The nanobody in this story covered a mixed surface on a HAD family hydrolase from Chloroflexota: two helices, short stretches of strand and the loops around them, with greasy side chains lying among charged ones.

Target sequence: MNIYFDCDYTLITWDGKLRPKVEDTFRKLKEDGHDIYVWSGVGIRWLEVRRHNLEQYVTDCFHKPLFDYERKMQEFGIDPRPDIIVDDYLEITRFFGGIRITPYVYEKLDDRDMDKVYQFISSVSSNQRPDFTLNS

Starting nanobody: QVQLVESGGGLVRTGGSLRLSCAASGSDVSIAAAKWYRQAPGLQREWIATIVGRSYVTYASSVEGRFTGSRENEETVYLYLNNLEPEDTAVYYCEVIVVETLDSYWGQGTQVTVSS

The predicted pose of the binder on its target:
Amino acid sequence: MNIYFDCDYTLITWDGKLRPKVEDTFRKLKEDGHDIYVWSGVGIRWLEVRRHNLEQYVTDCFHKPLFDYERKMQEFGIDPRPDIIVDDYLEITRFFGGIRITPYVYEKLDDRDMDKVYQFISSVSSNQRPDFTLNS
Amino acid sequence: QVQLVESGGGLVRTGGSLRLSCAASGSDVSIAAAKWYRQAPGLQREWIATIVGRSYVTYASSVEGRFTGSRENEETVYLYLNNLEPEDTAVYYCEVIVVETLDSYWGQGTQVTVSS
């Protein structure tokens, strides 16, 4: 799958500190055969990707559409299209489908939301029977 | 409170088509992923399709080329059943995972019956 991650408050704090388990999650997603993209309303964030030594996992970086998503996707030359997104902003995650992650504004070293991201992507990319224990 | 409503089942002749619908309703929920399953009498439940995001769809080999999954909007997915055969007779279920919580929900199923 083509997986798009928002940058600010998804991967990093307001002051650029990396969210826990990002590298571990990216590594496992790549091992599972997914492609990882980073996009941001601020611009193309290769500098942040490299600052945190994530460039080996990231296929490309784009400018993120903030409105008029289909037209902006074409205008910004975003290809491939997202199969799923990870973002703290609800409207875009509802539109593309994905994971609305809790905003990571300030450093919280016990944050484990990236593990939930991996578990979801793993569950929807596999051909498994339903897990009935989740509904108890 | 999220409720999942499946519909579109019924009786159809061999070679016929149906469109199954799976709609999430309740407190502003949106579909992150949906999985379609079926269970024929006396058999184990079989995975048949997974729909992720807007357009990523995977199929079991038993239905690939005949069934098409799609996401209609943030709250609804479809499964188009084409070239139906008597062995496709089953109760069809959807499991929906929602964007807001990543919780999963199951419908009660919709009966598909294919007559010869």
């Amino acid at each position: 799958m083509n997986i798009y991650f928002d940058c600010d408050y998804t991967l990093i704090t307001w002051d650029g500190k990396l969210r826990p388990k990002v590298e571990d999650t990216f590594r496992k997603l790549k091992e599972d055969g997914h492609d990882i993209y980073v996009w941001s309303g601020v611009g193309i964030r290769w500098l942040e990707v490299r600052r945190h030594n994530l460039e080996q996992y990231v296929t490309d970086c784009f400018h993120k559409p903030l409105f008029d998503y289909e037209r902006k996707m074409q205008e910004f030359g975003i290809d491939p299209r997202p199969d799923i997104i990870v973002d703290d902003y609800l409207e875009i995650t509802r539109f593309f489908g994905g994971i609305r992650i809790t905003p990571y504004v300030y450093e919280k070293l016990d944050d484990r939301d990236m593990d939930k991201v991996y578990q979801f992507i793993s569950s929807v990319s596999s051909n498994q029977r339903p897990d009935f224990t989740l509904n108890s | 409170q999220v409720q999942l409503v499946e519909s579109g089942g019924g009786l159809v002749r061999t070679g016929g088509s149906l469109r199954l619908s799976c709609a999430a309703s309740g407190s502003d929920v949106s579909i992150a992923a949906a999985k379609w399953y079926r269970q024929a009498p006396g058999l184990q439940r079989e995975w048949i399709a997974t729909i992720v995001g807007r357009s990523y769809v995977t199929y079991a080999s038993s239905v690939e080329g005949r069934f098409t999954g799609s996401r209609e909007n943030e709250e609804t997915v479809y499964l188009y059943l084409n070239n139906l055969e008597p062995e496709d007779t089953a109760v069809y279920y959807c499991e929906v995972i929602v964007v807001e919580t990543l919780d999963s929900y199951w419908g009660q199923g919709t009966q598909v019956t294919v007559s010869s």

All structures and effects on binding here were computed, not measured, with each verdict reflecting how a prediction rated the interface. Each round edited the incumbent, the best design so far. Residues are numbered sequentially along each chain, without an antibody scheme, and edited positions always belong to the binder.

Round 1 changed T to N at position 58, in CDR2, where threonine grazed the target's N127. Predicted affinity was essentially unchanged, and the incumbent stayed. Asparagine only brushed the target's S125 and S126, apparently trading one marginal contact for another.

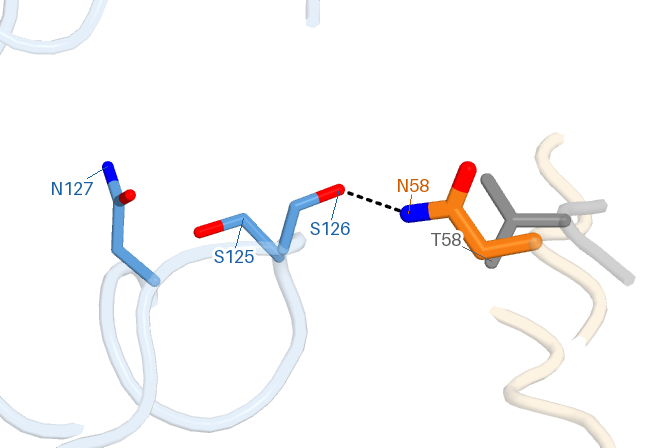
T to N at position 58, with the old side chain gray, the new one orange, and target residues S125, S126 and N127 blue. Each close-up shows one of several predicted models, with close polar atoms joined by dashes; the text follows the consensus of the predictions, so the two can differ.

Round 2 changed S to G at position 30, in CDR1, where serine lay against the target's R94 and hydrogen-bonded to it. The predicted effect was positive, making this the incumbent. Glycine hardly touched R94, but that arginine gained a bond to the binder's V29 backbone and switched its salt bridge from binder E100 to E75. Removing the side chain may have let R94 settle better.

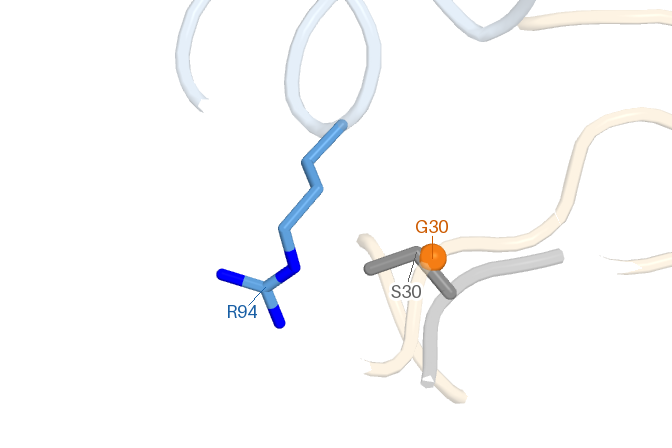
S to G at position 30, beside target R94.

Round 3 tried V to Y at position 52, a CDR2 residue nestled against the target's M1, I84 and V124. Predicted affinity decreased sharply, so valine stayed. Tyrosine reached target F120 and hydrogen-bonded to S123 and the V124 backbone, but lost I84. The ring was probably too large for this hydrophobic spot.

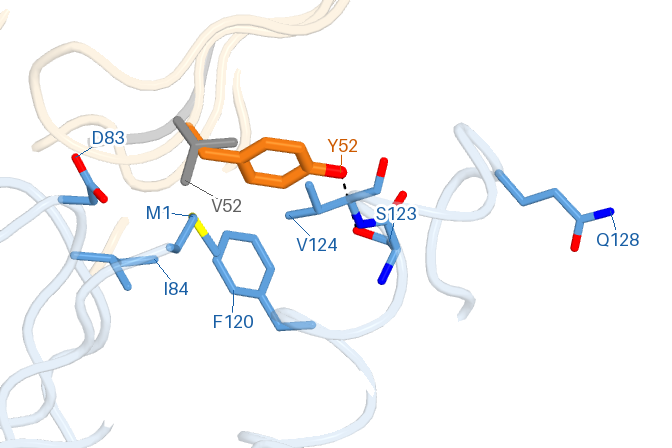
V to Y at position 52, among target M1, I84, F120, S123 and V124.

Round 4 changed V to A at position 99, in CDR3. Valine rested on the target's T93 and G98 and bonded backbone to backbone with R100. Predicted affinity increased, and the edit was kept. Alanine retained only the backbone bond, while the binder's I31 gained one with target G98. Less bulk plausibly helped the main chains meet.

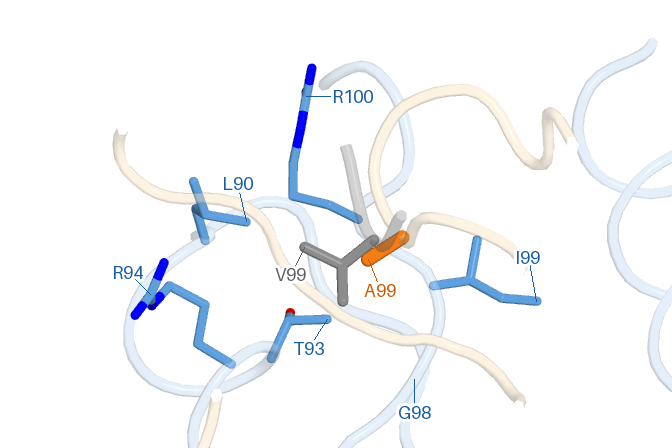
V to A at position 99, near target T93, G98 and R100.

Round 5 paired G to Y at position 30 with K to R at position 35, both in CDR1. Glycine had skimmed the target's L90 and R94, and lysine its S123, V124 and Q128. The predicted effect was negative, and both were dropped. Tyrosine packed against L90 and R94 and arginine bonded to S123, but backbone hydrogen bonds from binder V29, I31 and R54 vanished. Bulk at position 30 may have displaced the loop.

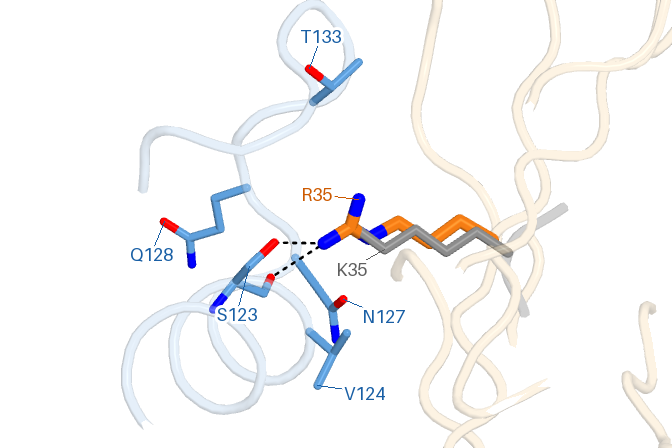
K to R at position 35, near target S123, V124 and Q128.

Round 6 changed V to A at position 29 and I to F at position 31. These CDR1 residues held the target's R94 and G98, respectively, through their backbones. Predicted affinity increased, giving a new incumbent. A29 tucked against target L90 and R100 and made backbone bonds with T93 and R94, while F31 lost the G98 bond. Closer seating of the smaller alanine is a likely explanation, though neither edit was tested alone.

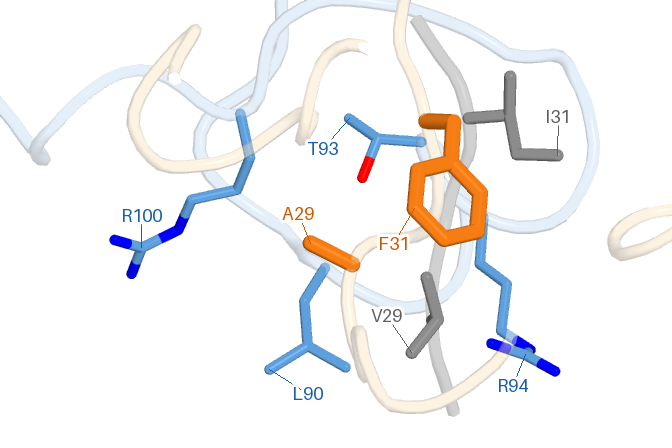
V to A at position 29 and I to F at position 31, with the old binder overlaid on the new pose beside target L90, T93, R94 and R100.

Round 7 combined Y to R at position 56 with S to T at position 104. The CDR2 tyrosine leaned on the target's M1 and D83; the CDR3 serine had no steady partner. The predicted effect was strongly negative, and neither was kept. Arginine preserved both contacts and added a salt bridge to D83, while T104 stayed unengaged. However, binder A29 lost its hold on target L90, T93 and R94, perhaps outweighing the new charge pair.

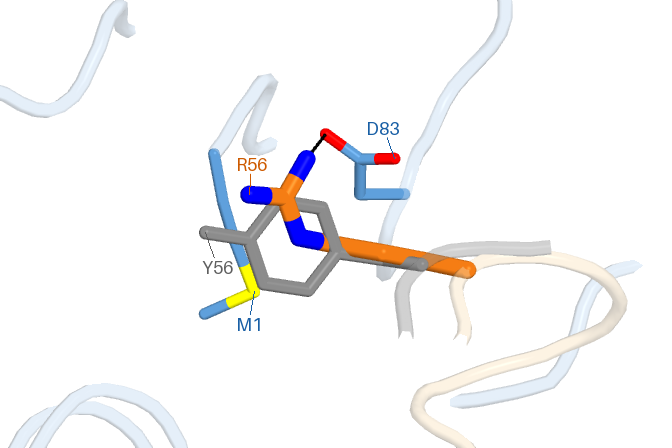
Y to R at position 56, beside target M1 and D83.

Round 8 changed R to Y at position 54 and V to T at position 98. The CDR2 arginine bonded to the target's F95 backbone and lay against F96; the CDR3 valine made no lasting contact. The pair had a positive predicted effect and joined the incumbent. Neither new residue engaged the target much, but hydrogen bonds appeared from binder F31, T50 and G53 to target G98, N127 and D83, respectively. The benefit was probably indirect.

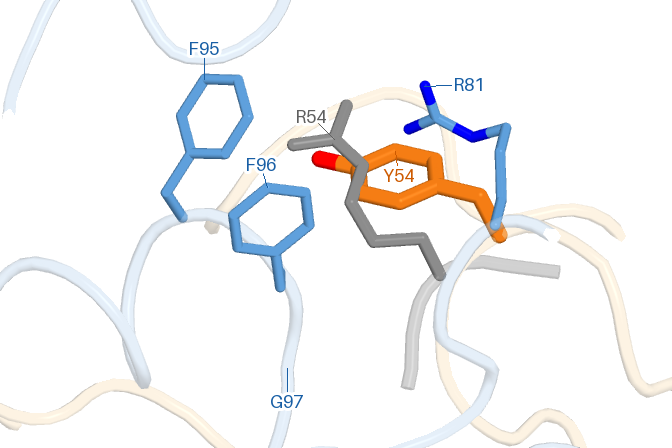
R to Y at position 54, near target R81, F95 and F96.

Round 9 tried S to D at position 27, in CDR1, whose backbone bonded to the target's R94. Predicted affinity decreased, and serine remained. Aspartate found no steady partner, and binder A29 slipped from target L90, T93 and R94, suggesting that the edit unsettled the loop.

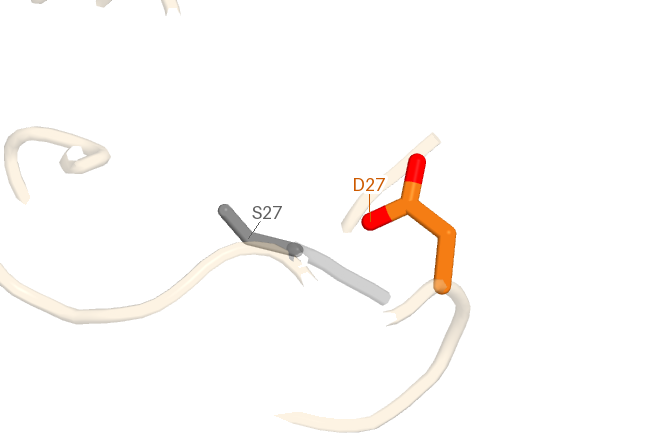
S to D at position 27, with the old binder overlaid on the new pose and no target residue near enough to draw.

Round 10 changed S to V at position 104, where serine still lacked a stable contact. The predicted effect was negative, so the incumbent stood. Valine reached the target's L134, but binder S27 lost its bond to target R94, and A29 let go of L90 and T93. A peripheral hydrophobic contact seemingly could not repay those losses.

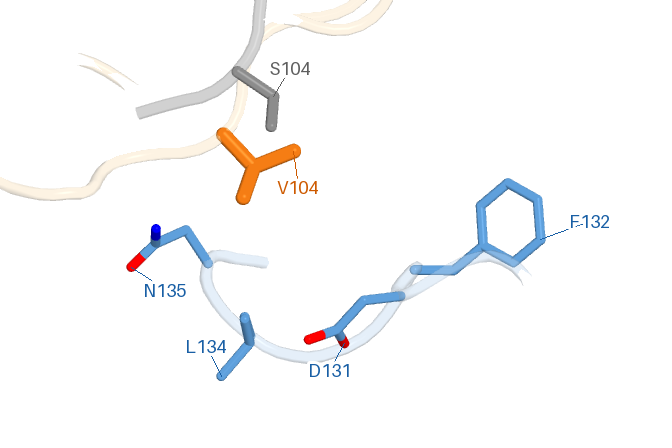
S to V at position 104, near target F132 and L134.

Round 11 paired T to V at position 58 with E to A at position 100. By now the threonine hydrogen-bonded to the target's N127, and the CDR3 glutamate formed a salt bridge with target R100. Predicted affinity decreased, and both edits were discarded. The replacements only grazed those partners, and binder A29 loosened again. Losing either polar interaction could have contributed.

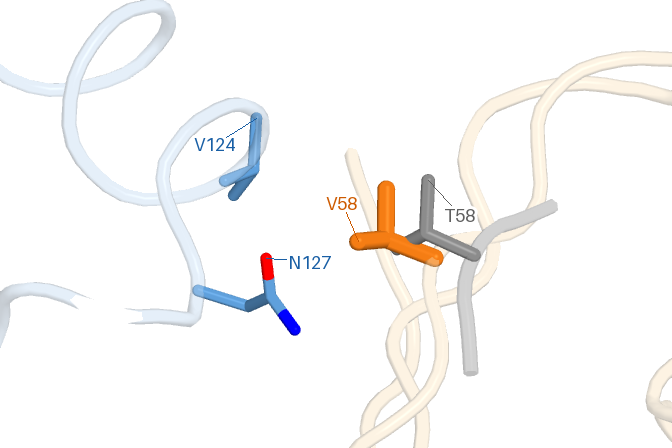
T to V at position 58, near target V124 and N127.

Round 12 changed F to T at position 31 and I to F at position 97. F31 shared a backbone bond with the target's G98, and I97, in CDR3, sat on its F120. The predicted effect was negative, leaving the incumbent in place. Both contacts survived, so they do not explain the result, although binder A29 again lost much of its grip.

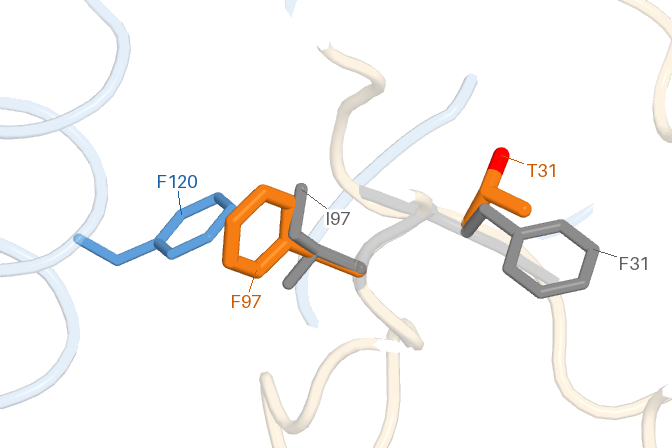
F to T at position 31 and I to F at position 97, with target F120.

Round 13 combined A to M at position 32, in CDR1, with T to N at position 58. Alanine touched the target's F120, and threonine bonded to its N127. Predicted affinity decreased steeply, and the pair was dropped. Methionine spread across target I84, G98, I99 and F120, but N58 lacked the N127 bond, and binder S27 and A29 lost contacts. Crowding by methionine is plausible, yet asparagine cannot be cleared: its neutral result in round 1 came before that bond existed.

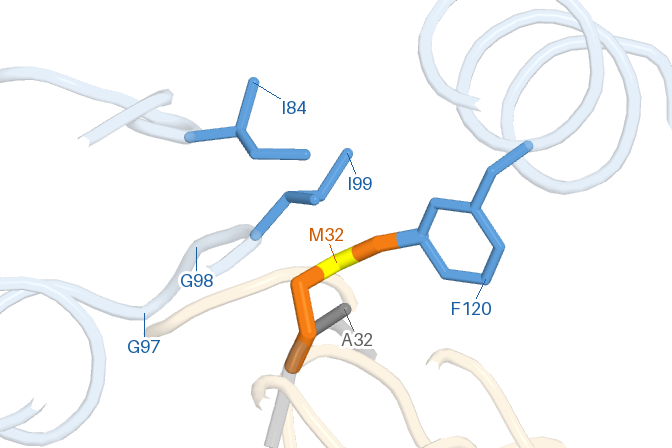
A to M at position 32, among target I84, G98, I99 and F120.

Round 14 changed Y to Q at position 54 and A to V at position 99. Tyrosine brushed the target's F95 and F96, while alanine bonded to its R100 backbone. The predicted effect was strongly negative; neither edit survived. Glutamine hydrogen-bonded to target R81, F95 and F96, and valine regained T93 and G98, while binder A29 lost L90 and T93. As round 4 suggested, valine may have obstructed CDR1, though glutamine could share the blame.

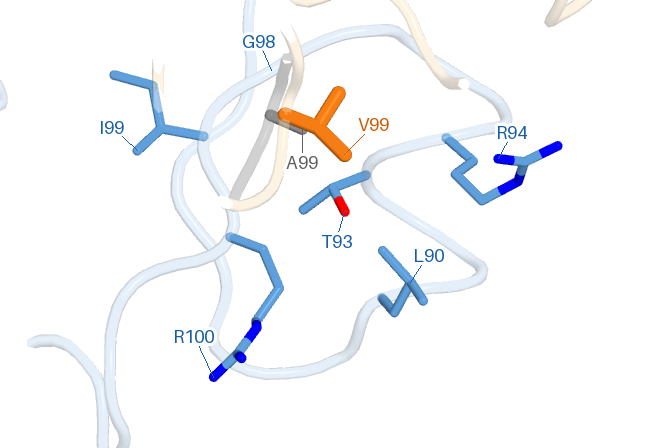
A to V at position 99, near target T93, G98 and R100.

Round 15 tried G to N at position 53, in CDR2, where glycine bonded backbone to backbone with the target's D83. A large decrease in predicted affinity followed, and glycine stayed. Asparagine bonded to the backbones of target D83 and F96, but binder A29 and F31 lost their backbone bonds. Fitting a side chain here probably shifted the binder.

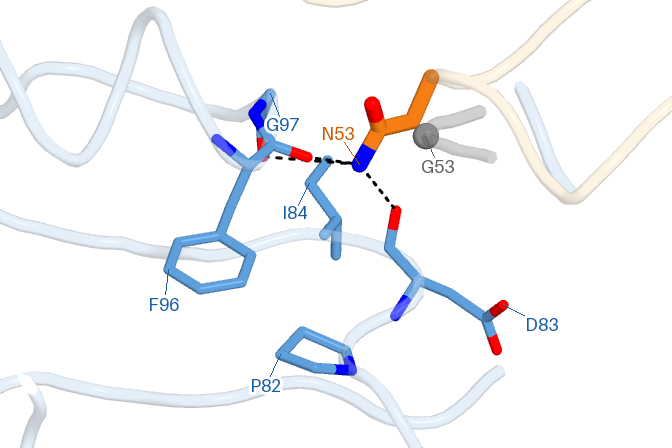
G to N at position 53, near target D83, I84 and F96.

Round 16 changed T to S at position 50 and V to W at position 52, both in CDR2. Threonine bonded to the target's N127, and valine fitted against its M1, I84 and V124. Predicted affinity decreased greatly, and the incumbent held. Binder positions 50 and 58 both lost their N127 bonds, while tryptophan exchanged target I84 for F120 and I121. This echoed the oversized tyrosine of round 3, although serine may also have mattered.

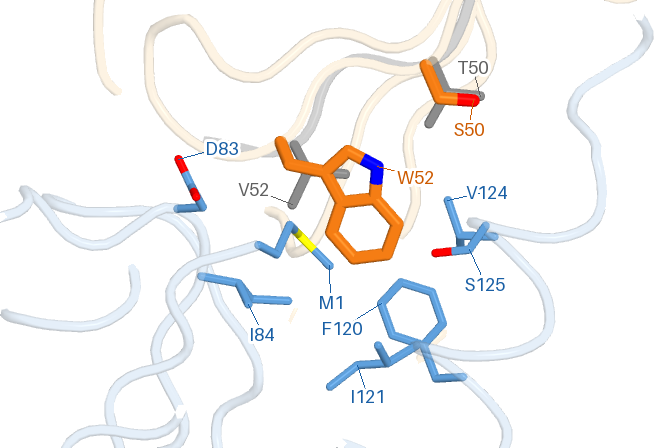
V to W at position 52 and T to S at position 50, near target M1, I84, F120, I121 and V124.

The best design was the incumbent from round 8, carrying A29, G30, F31, Y54, T98 and A99. Its predicted affinity was far above that of the start, and its interface was modelled with confidence.

Final nanobody: QVQLVESGGGLVRTGGSLRLSCAASGSDAGFAAAKWYRQAPGLQREWIATIVGYSYVTYASSVEGRFTGSRENEETVYLYLNNLEPEDTAVYYCEVITAETLDSYWGQGTQVTVSS

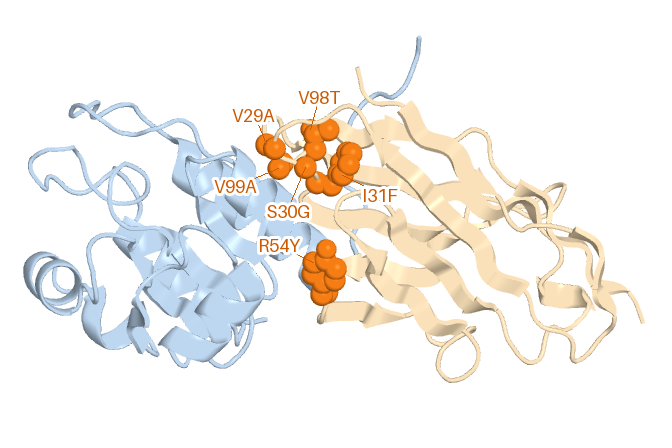
The final complex, with the target pale blue, the binder pale orange and side chains that differ from the start as orange spheres.

Against this target, the predictions favored a binder that brought its backbone close. Small residues at binder positions 29, 30, 53 and 99 accompanied main-chain bonds to the target's D83, T93, R94, G98 and R100. Once A29 was seated, most designs that fared worse had loosened it.

Around those bonds, the favored design placed compact V52 against target M1, I84 and V124, aromatic Y56 over M1 and D83, and aliphatic A32, A33, I97 and L102 around F120. Its T50 and T58 hydrogen-bonded to target N127, its acidic E74 and E75 paired with R94, and its E100 with R100.

The predictions argued against large rings at binder position 52, asparagine at 53, aspartate at 27 and valine at 99 or 104. Paired edits also cast doubt on bulk at 30 and 32. Extra side-chain contacts were generally a poor trade when they cost CDR1 its backbone bonds.